Engineer: A lysine stands out at this site, with a binder leucine against its side chain and an acidic binder loop meeting its charge. It belongs to our target, GTP pyrophosphokinase from the Terrabacteria group, shown here as what may be a single domain.

The target sequence is: MIYTTLTKEALKIAYEAHKEQLDKSGLPYIFHPFYLASKMKGEYSICVALLHGVVEDSNYTINDLIGAGFLLEVIEAIRMLIYSKDSLYFDYIKEIKNNMLAAIVKIEDLKHNSDLTRLNQITIRG

The starting design, an 80-residue minibinder, is: NELTEEEREERRQALISILKSYIGYAVLVYGLDEDDDDGEEGEEKRAKIRRKLLKVIKQGKELLKDIDESEFLEMLRQVQ

Predicted starting complex, target first:
Amino acid sequence: MIYTTLTKEALKIAYEAHKEQLDKSGLPYIFHPFYLASKMKGEYSICVALLHGVVEDSNYTINDLIGAGFLLEVIEAIRMLIYSKDSLYFDYIKEIKNNMLAAIVKIEDLKHNSDLTRLNQITIRG
Amino acid sequence: NELTEEEREERRQALISILKSYIGYAVLVYGLDEDDDDGEEGEEKRAKIRRKLLKVIKQGKELLKDIDESEFLEMLRQVQ
């Protein structure tokens, strides 16, 4: 992962936002954005990967991220990645194709979430 | 030994989520939602997607003992 002033700030925010959150398997949620960031090759995509769930899943707002100094390109990609339950899923996915940063991050997110071994873990629990 | 209704619903939603994730990936990576003028390449894309979807369904039926065939068909409709 490339360490810059912005990627360090994004990492701190993601940690604070998610540090007490668990995924459905009971594992620390923070591993998810860190895993996605590890697949990114640029400063902006690392920031988007780290922050993509911060607004959706915590008390952080888009304005908080603007105030922290993130560039508008990063902010727009994060905004596009927020899924509204009131919208059709495939319309949301189609819109993501229009933003390269959002698309790069979402592709890795979907690849990770489509892993069949996650289904085995759910069965073990119940 | 029997799953509660809450546990059964949780397993069903997890399978739907995995199916949605794979189809979303197919849209972004393979252009599933777009026409392809190269007909054979388009058919190979659809065949690859179909094969992977069938694997997820088959493994889901093996791992989620309580899900019958009609329930699987309804979940497939929800993924569309």
């Amino acid at each position: 992962m490339i360490y810059t002033t912005l990627t360090k700030e994004a990492l701190k925010i993601a940690y604070e936002a998610h540090k007490e959150q668990l995924d459905k398997s009971g594992l620390p949620y923070i591993f998810h954005p860190f895993y996605l960031a590890s697949k990114m090759k640029g400063e902006y995509s690392i920031c988007v990967a780290l922050l993509h769930g911060v607004v959706e899943d915590s008390n952080y707002t888009i304005n908080d991220l603007i105030g922290a100094g993130f560039l508008l390109e990063v902010i727009e990609a994060i905004r596009m990645l927020i899924y509204s339950k009131d919208s059709l899923y495939f319309d949301y996915i189609k819109e993501i194709k229009n933003n390269m940063l959002a698309a790069i991050v979402k592709i890795e997110d979907l690849k990770h979430n489509s892993d069949l071994t996650r289904l085995n873990q759910i069965t073990i629990r119940g | 030994n029997e799953l509660t209704e809450e546990e059964r619903e949780e397993r069903r939603q997890a399978l739907i989520s995995i199916l949605k994730s794979y189809i979303g990936y197919a849209v972004l990576v393979y252009g599933l939602d777009e026409d392809d003028d190269d007909g054979e390449e388009g058919e190979e894309k659809r065949a690859k997607i179909r094969r992977k979807l069938l694997k997820v369904i088959k493994q889901g039926k093996e791992l989620l003992k309580d899900i019958d065939e009609s329930e699987f068909l309804e979940m497939l409709r929800q993924v569309q």

Analyst: That lysine is the target's K97, and it borders a hydrophobic surface covered by the binder's first helix. All structures and outcomes here are computed predictions about the interface, not measurements. Each variant is built on the best design so far, the incumbent, and compared with it.

Engineer: Would the L63T variant bind the target less well than the starting design?

Analyst: No, it is predicted to bind about as well. L63, in the binder's second helix, rests against target L119. Threonine is smaller and more polar, and although its placement is uncertain, the result suggests that the leucine contributes little.

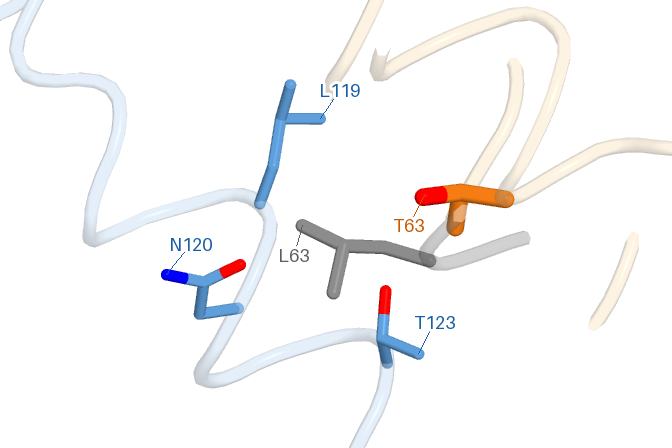
L63T is shown near target L119, N120 and T123, with the old side chain gray, the new one orange and target residues blue. Only one of the repeated predictions is pictured each time, with dashes for its possible hydrogen bonds; the discussion ignores those that don't recur across predictions.

Engineer: Is binding better after L28H, or not?

Analyst: Not. It's predicted to be worse. L28, in the binder's first helix, nestles among target I93, K97, K106 and I107. Isoleucines and the hydrocarbon stems of lysines make greasy surroundings, which probably suit leucine better than a polar ring. The histidine's own contacts can't be assigned reliably.

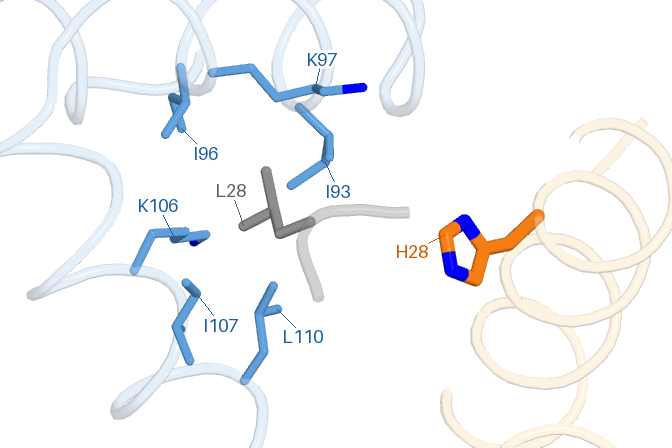
L28H is laid onto the earlier design's pose, among target I93, I96, K97, K106, I107 and L110.

Engineer: Any binding benefit from S21R?

Analyst: No predicted benefit, no harm. S21, in the first helix, touches target N113 and S114. Arginine adds length and positive charge, and might escape toward solvent, but the structure is too uncertain to say.

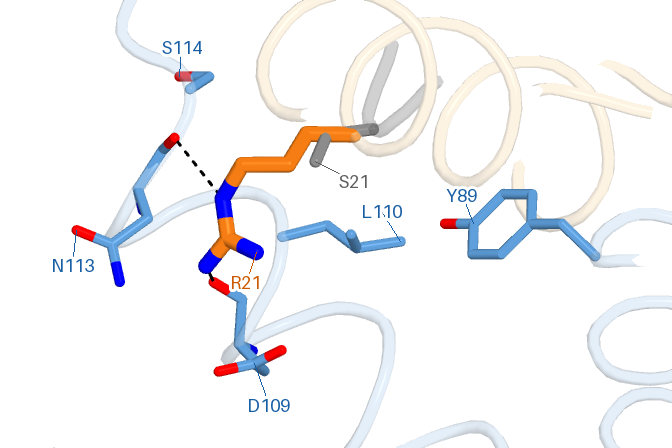
S21R appears with target Y89, D109, L110, N113 and S114.

Engineer: Would K20H bind less well than the incumbent?

Analyst: No, the expected binding is about the same. K20, also in the first helix, leans on target Y89 and makes a backbone hydrogen bond to it. A backbone bond needn't depend on the side chain, which may explain the tolerance, though whether histidine keeps it is unclear.

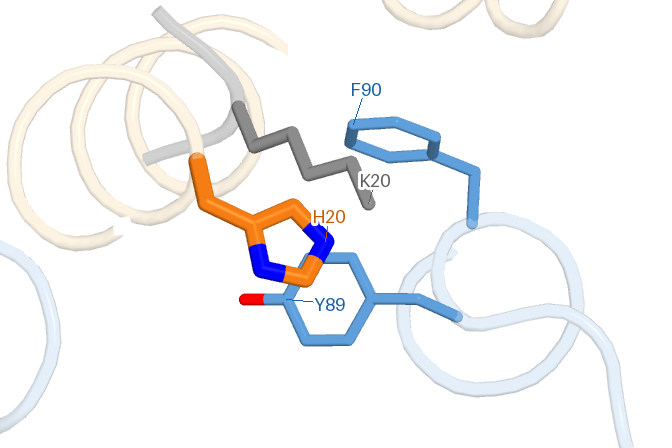
K20H is drawn beside target Y89 and F90.

Engineer: Is binding better after M75L, or not?

Analyst: Not better; essentially unchanged in the prediction. M75 sits in the binder's third helix and has no consistent contact with the target in the incumbent. The variant's pose is unresolved, but exchanging hydrophobic side chains there plausibly disturbs little.

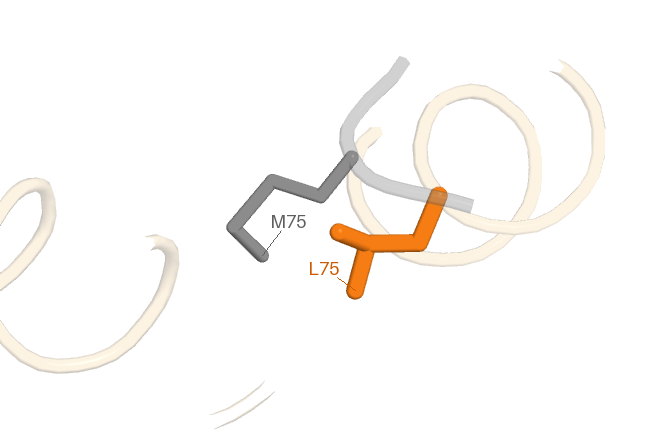
M75L is shown with no target residue close enough to draw.

Engineer: Any binding benefit from L63M?

Analyst: Neither benefit nor harm is predicted. Methionine preserves the hydrophobic character of the leucine that meets target L119 and adds flexibility. Where it settles is unclear, and it fares much as threonine does.

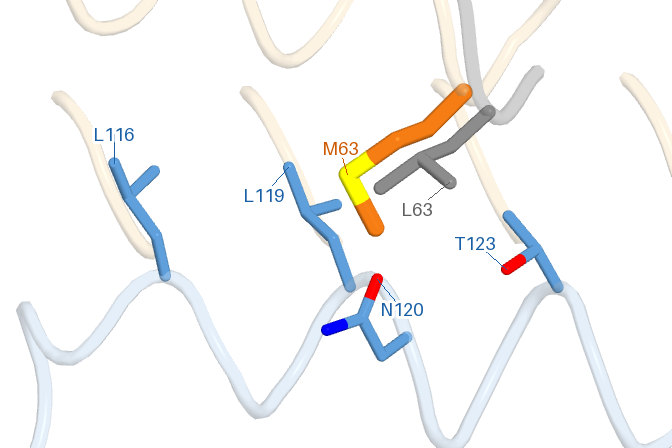
L63M appears with target L116, L119, N120 and T123.

Engineer: Would the D33R variant bind less well than the incumbent?

Analyst: No, about as well, as modelled. D33, in the loop after the binder's first helix, touches target K94 and forms a salt bridge with target K97. Reversing the charge should forfeit that attraction. With no dependable placement for the arginine, the contacts don't explain why no cost appears.

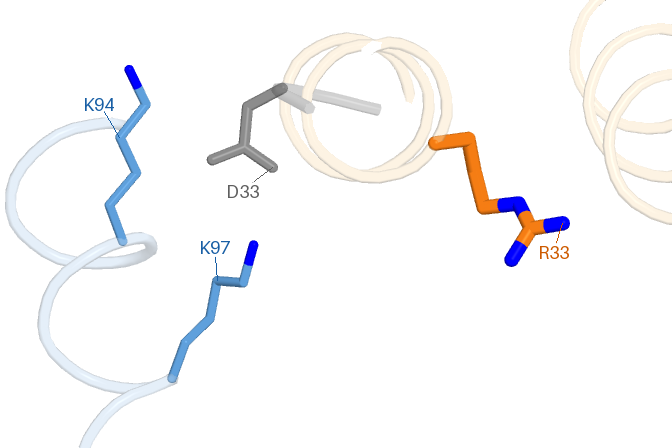
D33R is laid onto the earlier design's pose beside target K94 and K97.

Engineer: Is binding better after L28F, or not?

Analyst: Not. Predicted binding is worse. Phenylalanine is hydrophobic, so greasiness alone seems insufficient between target I93 and I107. Its position is uncertain, but a broad, rigid ring may fit poorly where leucine's branched tip sits.

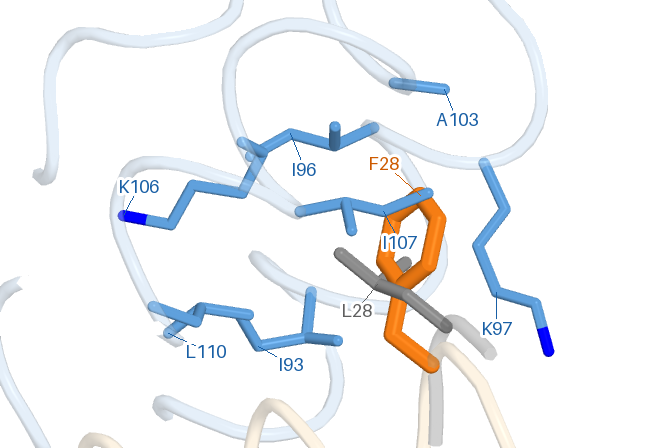
L28F is shown among target I93, I96, K97, A103, K106, I107 and L110.

Engineer: Any binding benefit from L28W?

Analyst: None. It's a predicted liability. Tryptophan is bulkier still and yields no trustworthy pose. I infer that the hollow holding the binder's leucine has little room to spare.

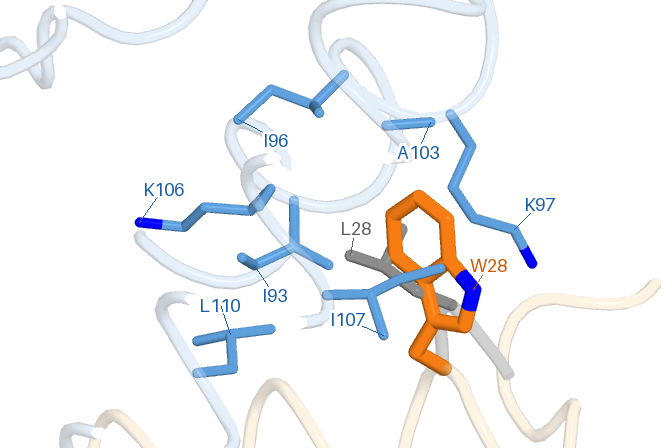
L28W is drawn with target I93, I96, K97, A103, K106, I107 and L110.

Engineer: Would Y25A bind less well than the incumbent?

Analyst: Yes, less well, by the prediction. Y25, about a helical turn from the binder's L28, lies against target I107, L110 and K111. The variant's contacts are uncertain, but a methyl group can hardly cover what a tyrosine ring does, so lost packing is the likely cost.

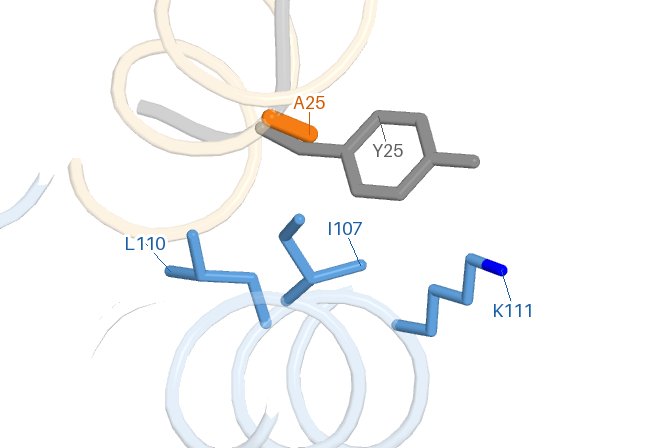
Y25A appears beside target I107, L110 and K111.

Engineer: Is binding better after L28Y, or not?

Analyst: Not. It's computed to be worse. Tyrosine brings both a ring and a hydroxyl to the leucine's place beside target I93 and I107. No reliable arrangement emerges, and either shape or polarity could be responsible.

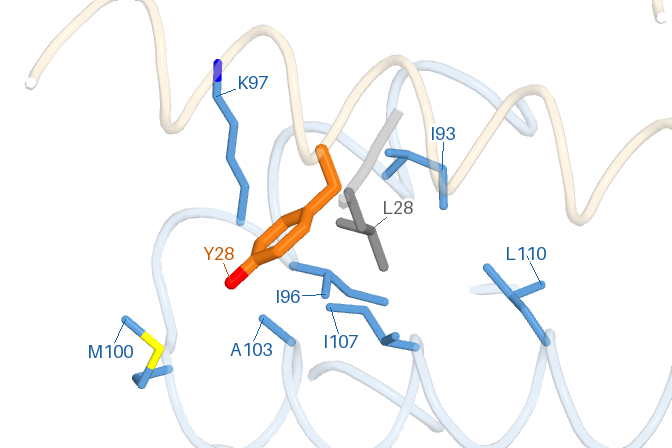
L28Y is shown among target I93, I96, K97, M100, A103, I107 and L110.

Engineer: Any binding benefit from Q59N?

Analyst: No benefit and no harm in the prediction. Q59, in the binder's second helix, touches target L119 and hydrogen-bonds to target N120. Asparagine offers the same amide with a shorter reach. Whether the bond survives is unknown, but the exact length seems unimportant.

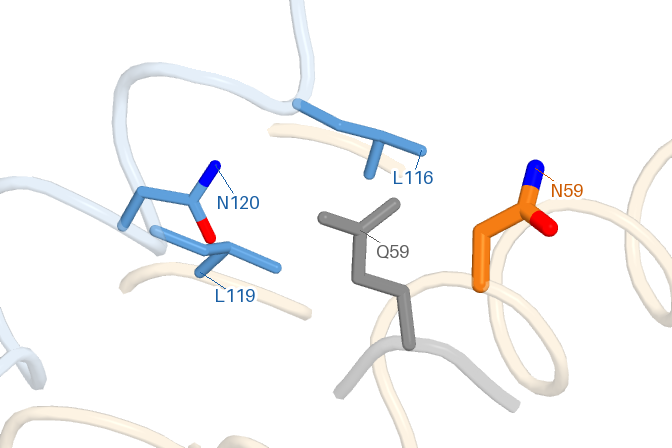
Q59N is drawn near target L116, L119 and N120.

Engineer: Would the L63E variant bind less well than the incumbent?

Analyst: No, it is expected to bind about as well. Glutamate touches target L119 as leucine does, presumably through its carbon stem. With threonine, methionine and glutamate all tolerated, binder position 63 looks like a permissive edge of the interface.

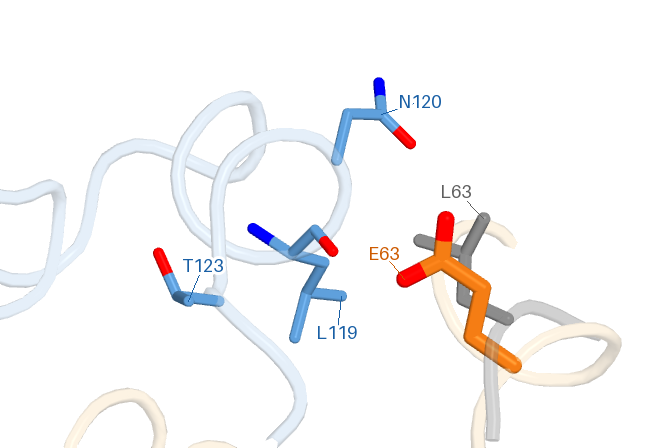
L63E appears with target L119, N120 and T123.

Engineer: Is binding better after L28Q, or not?

Analyst: Not. Modelled binding is worse, and the starting design remains the incumbent. Glutamine can't be placed with confidence, but it is near leucine in size, so bulk alone is an unlikely explanation. Burying an amide among the target's isoleucines would cost it hydrogen bonds to water. Together with the ring substitutions, this suggests a need for both leucine's shape and its nonpolar character.

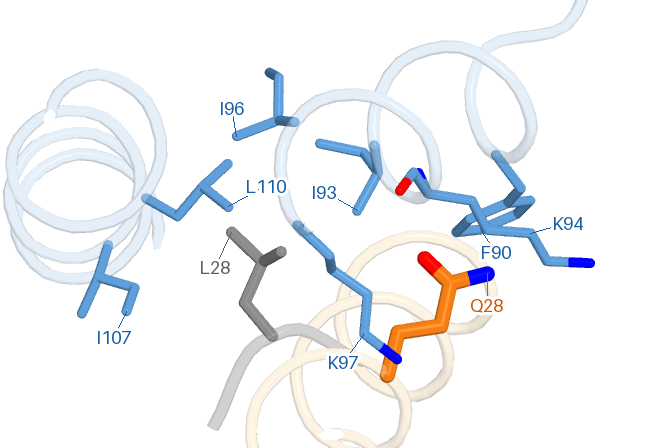
L28Q is laid onto the earlier design's pose, among target residues including I93, I96, K97, I107 and L110.

Engineer: Any binding benefit from Y22R?

Analyst: Yes, a predicted benefit, and this variant becomes the incumbent. Y22, in the binder's first helix, simply rests against target S114, whereas arginine hydrogen-bonds to that residue's backbone. Its long side chain ends in hydrogen-bond donors well suited to a backbone carbonyl.

The pose also shifts. Binder I18 gains contact with target L116, binder V27 with target K94, and binder Q78 with target F90. Meanwhile, binder K20 loses both its packing and its backbone bond with target Y89, and binder S21 leaves target S114. The benefit may come from the new bond, the new seating or both.

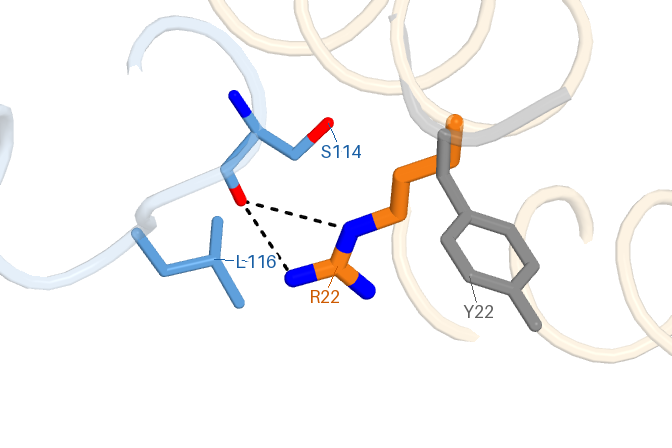
Y22R is shown beside target S114 and L116.

Engineer: Would adding I57E make it bind less well than the incumbent?

Analyst: No, it is predicted to bind far better, making Y22R+I57E the incumbent. Position 57 is in the binder's second helix, and neither isoleucine nor glutamate there touches the target consistently. Elsewhere, binder K20 now lies against target Y89 and F90, and binder L28 reaches target L110, while binder Q78 loses target F90.

Direct contacts don't explain so large a gain. Glutamate might alter how the binder's helices settle together, or its negative charge might favor a lysine-rich site from a distance, but both ideas are conjecture.

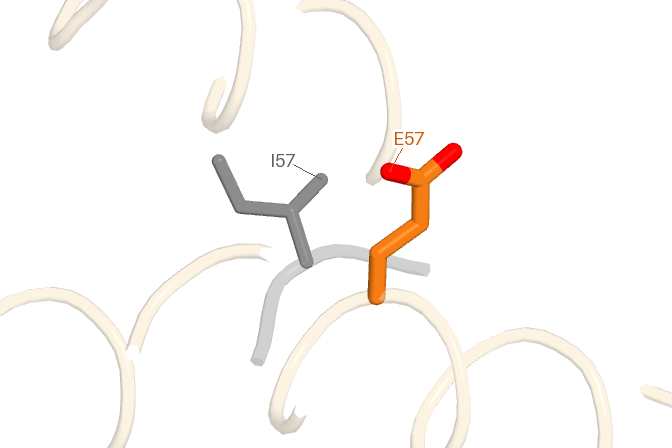
I57E is shown with no target residue near enough to draw.

Engineer: Is binding better after I23L, or not?

Analyst: Not. It's predicted to be far worse, so the isoleucine stays. Both side chains meet target F90 from the binder's first helix. With leucine, binder K20 regains its backbone bond to target Y89, binder S21 touches target S114, and binder V27 reaches target F90. However, contact is lost between binder R11 and target T123, binder K20 and target F90, and binder L28 and target I96.

That mixed exchange doesn't readily account for the size of the drop. Leucine branches one carbon farther from the backbone than isoleucine, which may change how the helix sits against the target's aromatic ring.

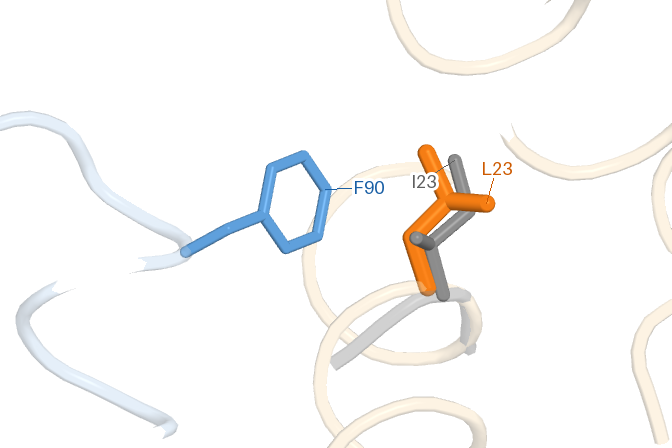
I23L is drawn beside target F90.

Engineer: Any binding benefit from D33N?

Analyst: None. It's a large predicted liability, and the aspartate stays. Asparagine has nearly the same shape but no charge, and this loop position loses its salt bridge to target K97 with no lasting contact in its place. Packing also disappears between binder K20 and target F90, binder R22 and target S114, and binder L63 and target L116.

The salt bridge may help hold the wider interface in position. Yet D33R makes little difference in the starting design, so the need for this charge seems to depend on the surrounding sequence and pose.

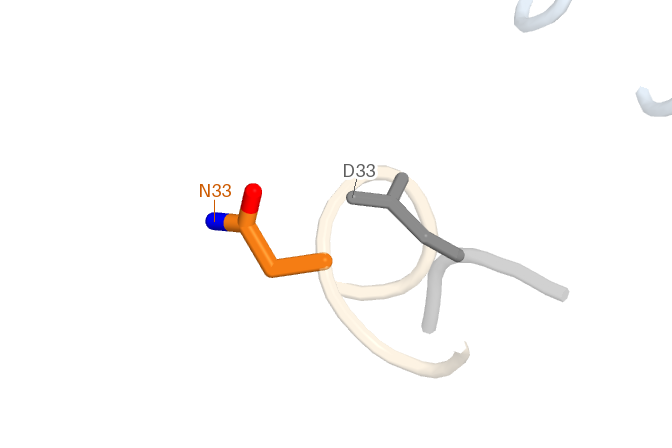
D33N is shown with the old binder laid onto the new pose and no target residue close enough to draw.

Engineer: Which design comes out best overall?

Analyst: Y22R+I57E, which is predicted to bind far better than the start and has a confidently modelled interface.

Its sequence is: NELTEEEREERRQALISILKSRIGYAVLVYGLDEDDDDGEEGEEKRAKIRRKLLKVEKQGKELLKDIDESEFLEMLRQVQ

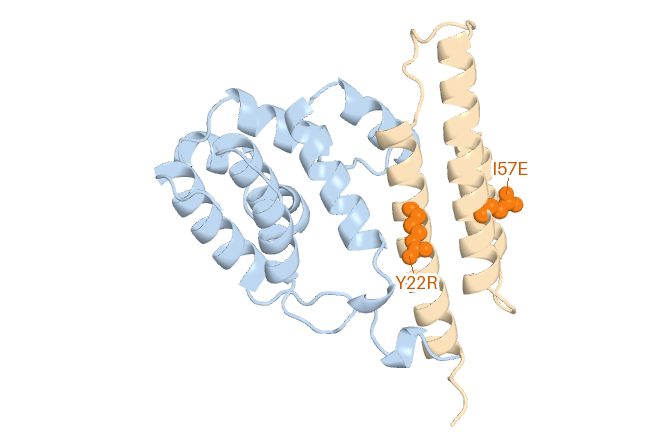
The whole final complex has the target in pale blue and the binder in pale orange, with the Y22R and I57E side chains as orange spheres.

Engineer: What does this target want from a binder?

Analyst: The predictions favor a first helix with closely fitted hydrophobic side chains. That means leucine at binder position 28 among target I96, K97, K106, I107 and L110; a large side chain such as tyrosine at 25 over target I107, L110 and K111; and isoleucine at 23 against target F90. Binder I18, V27 and V29 extend that surface, and binder M75 and V79 also meet target F90 in the final design, though the value of those contacts is untested.

Around that core, they favor arginine at binder position 22 for the backbone of target S114, aspartate at 33 for target K97, and glutamate at 57, which apparently acts indirectly. Binder positions 20, 21, 59, 63 and 75 tolerate the changes tried, at least in the starting design.

The predictions argue against rings or polar groups at binder position 28, trimming 25 to alanine, and, in the improved design, even the conservative-looking I23L and D33N.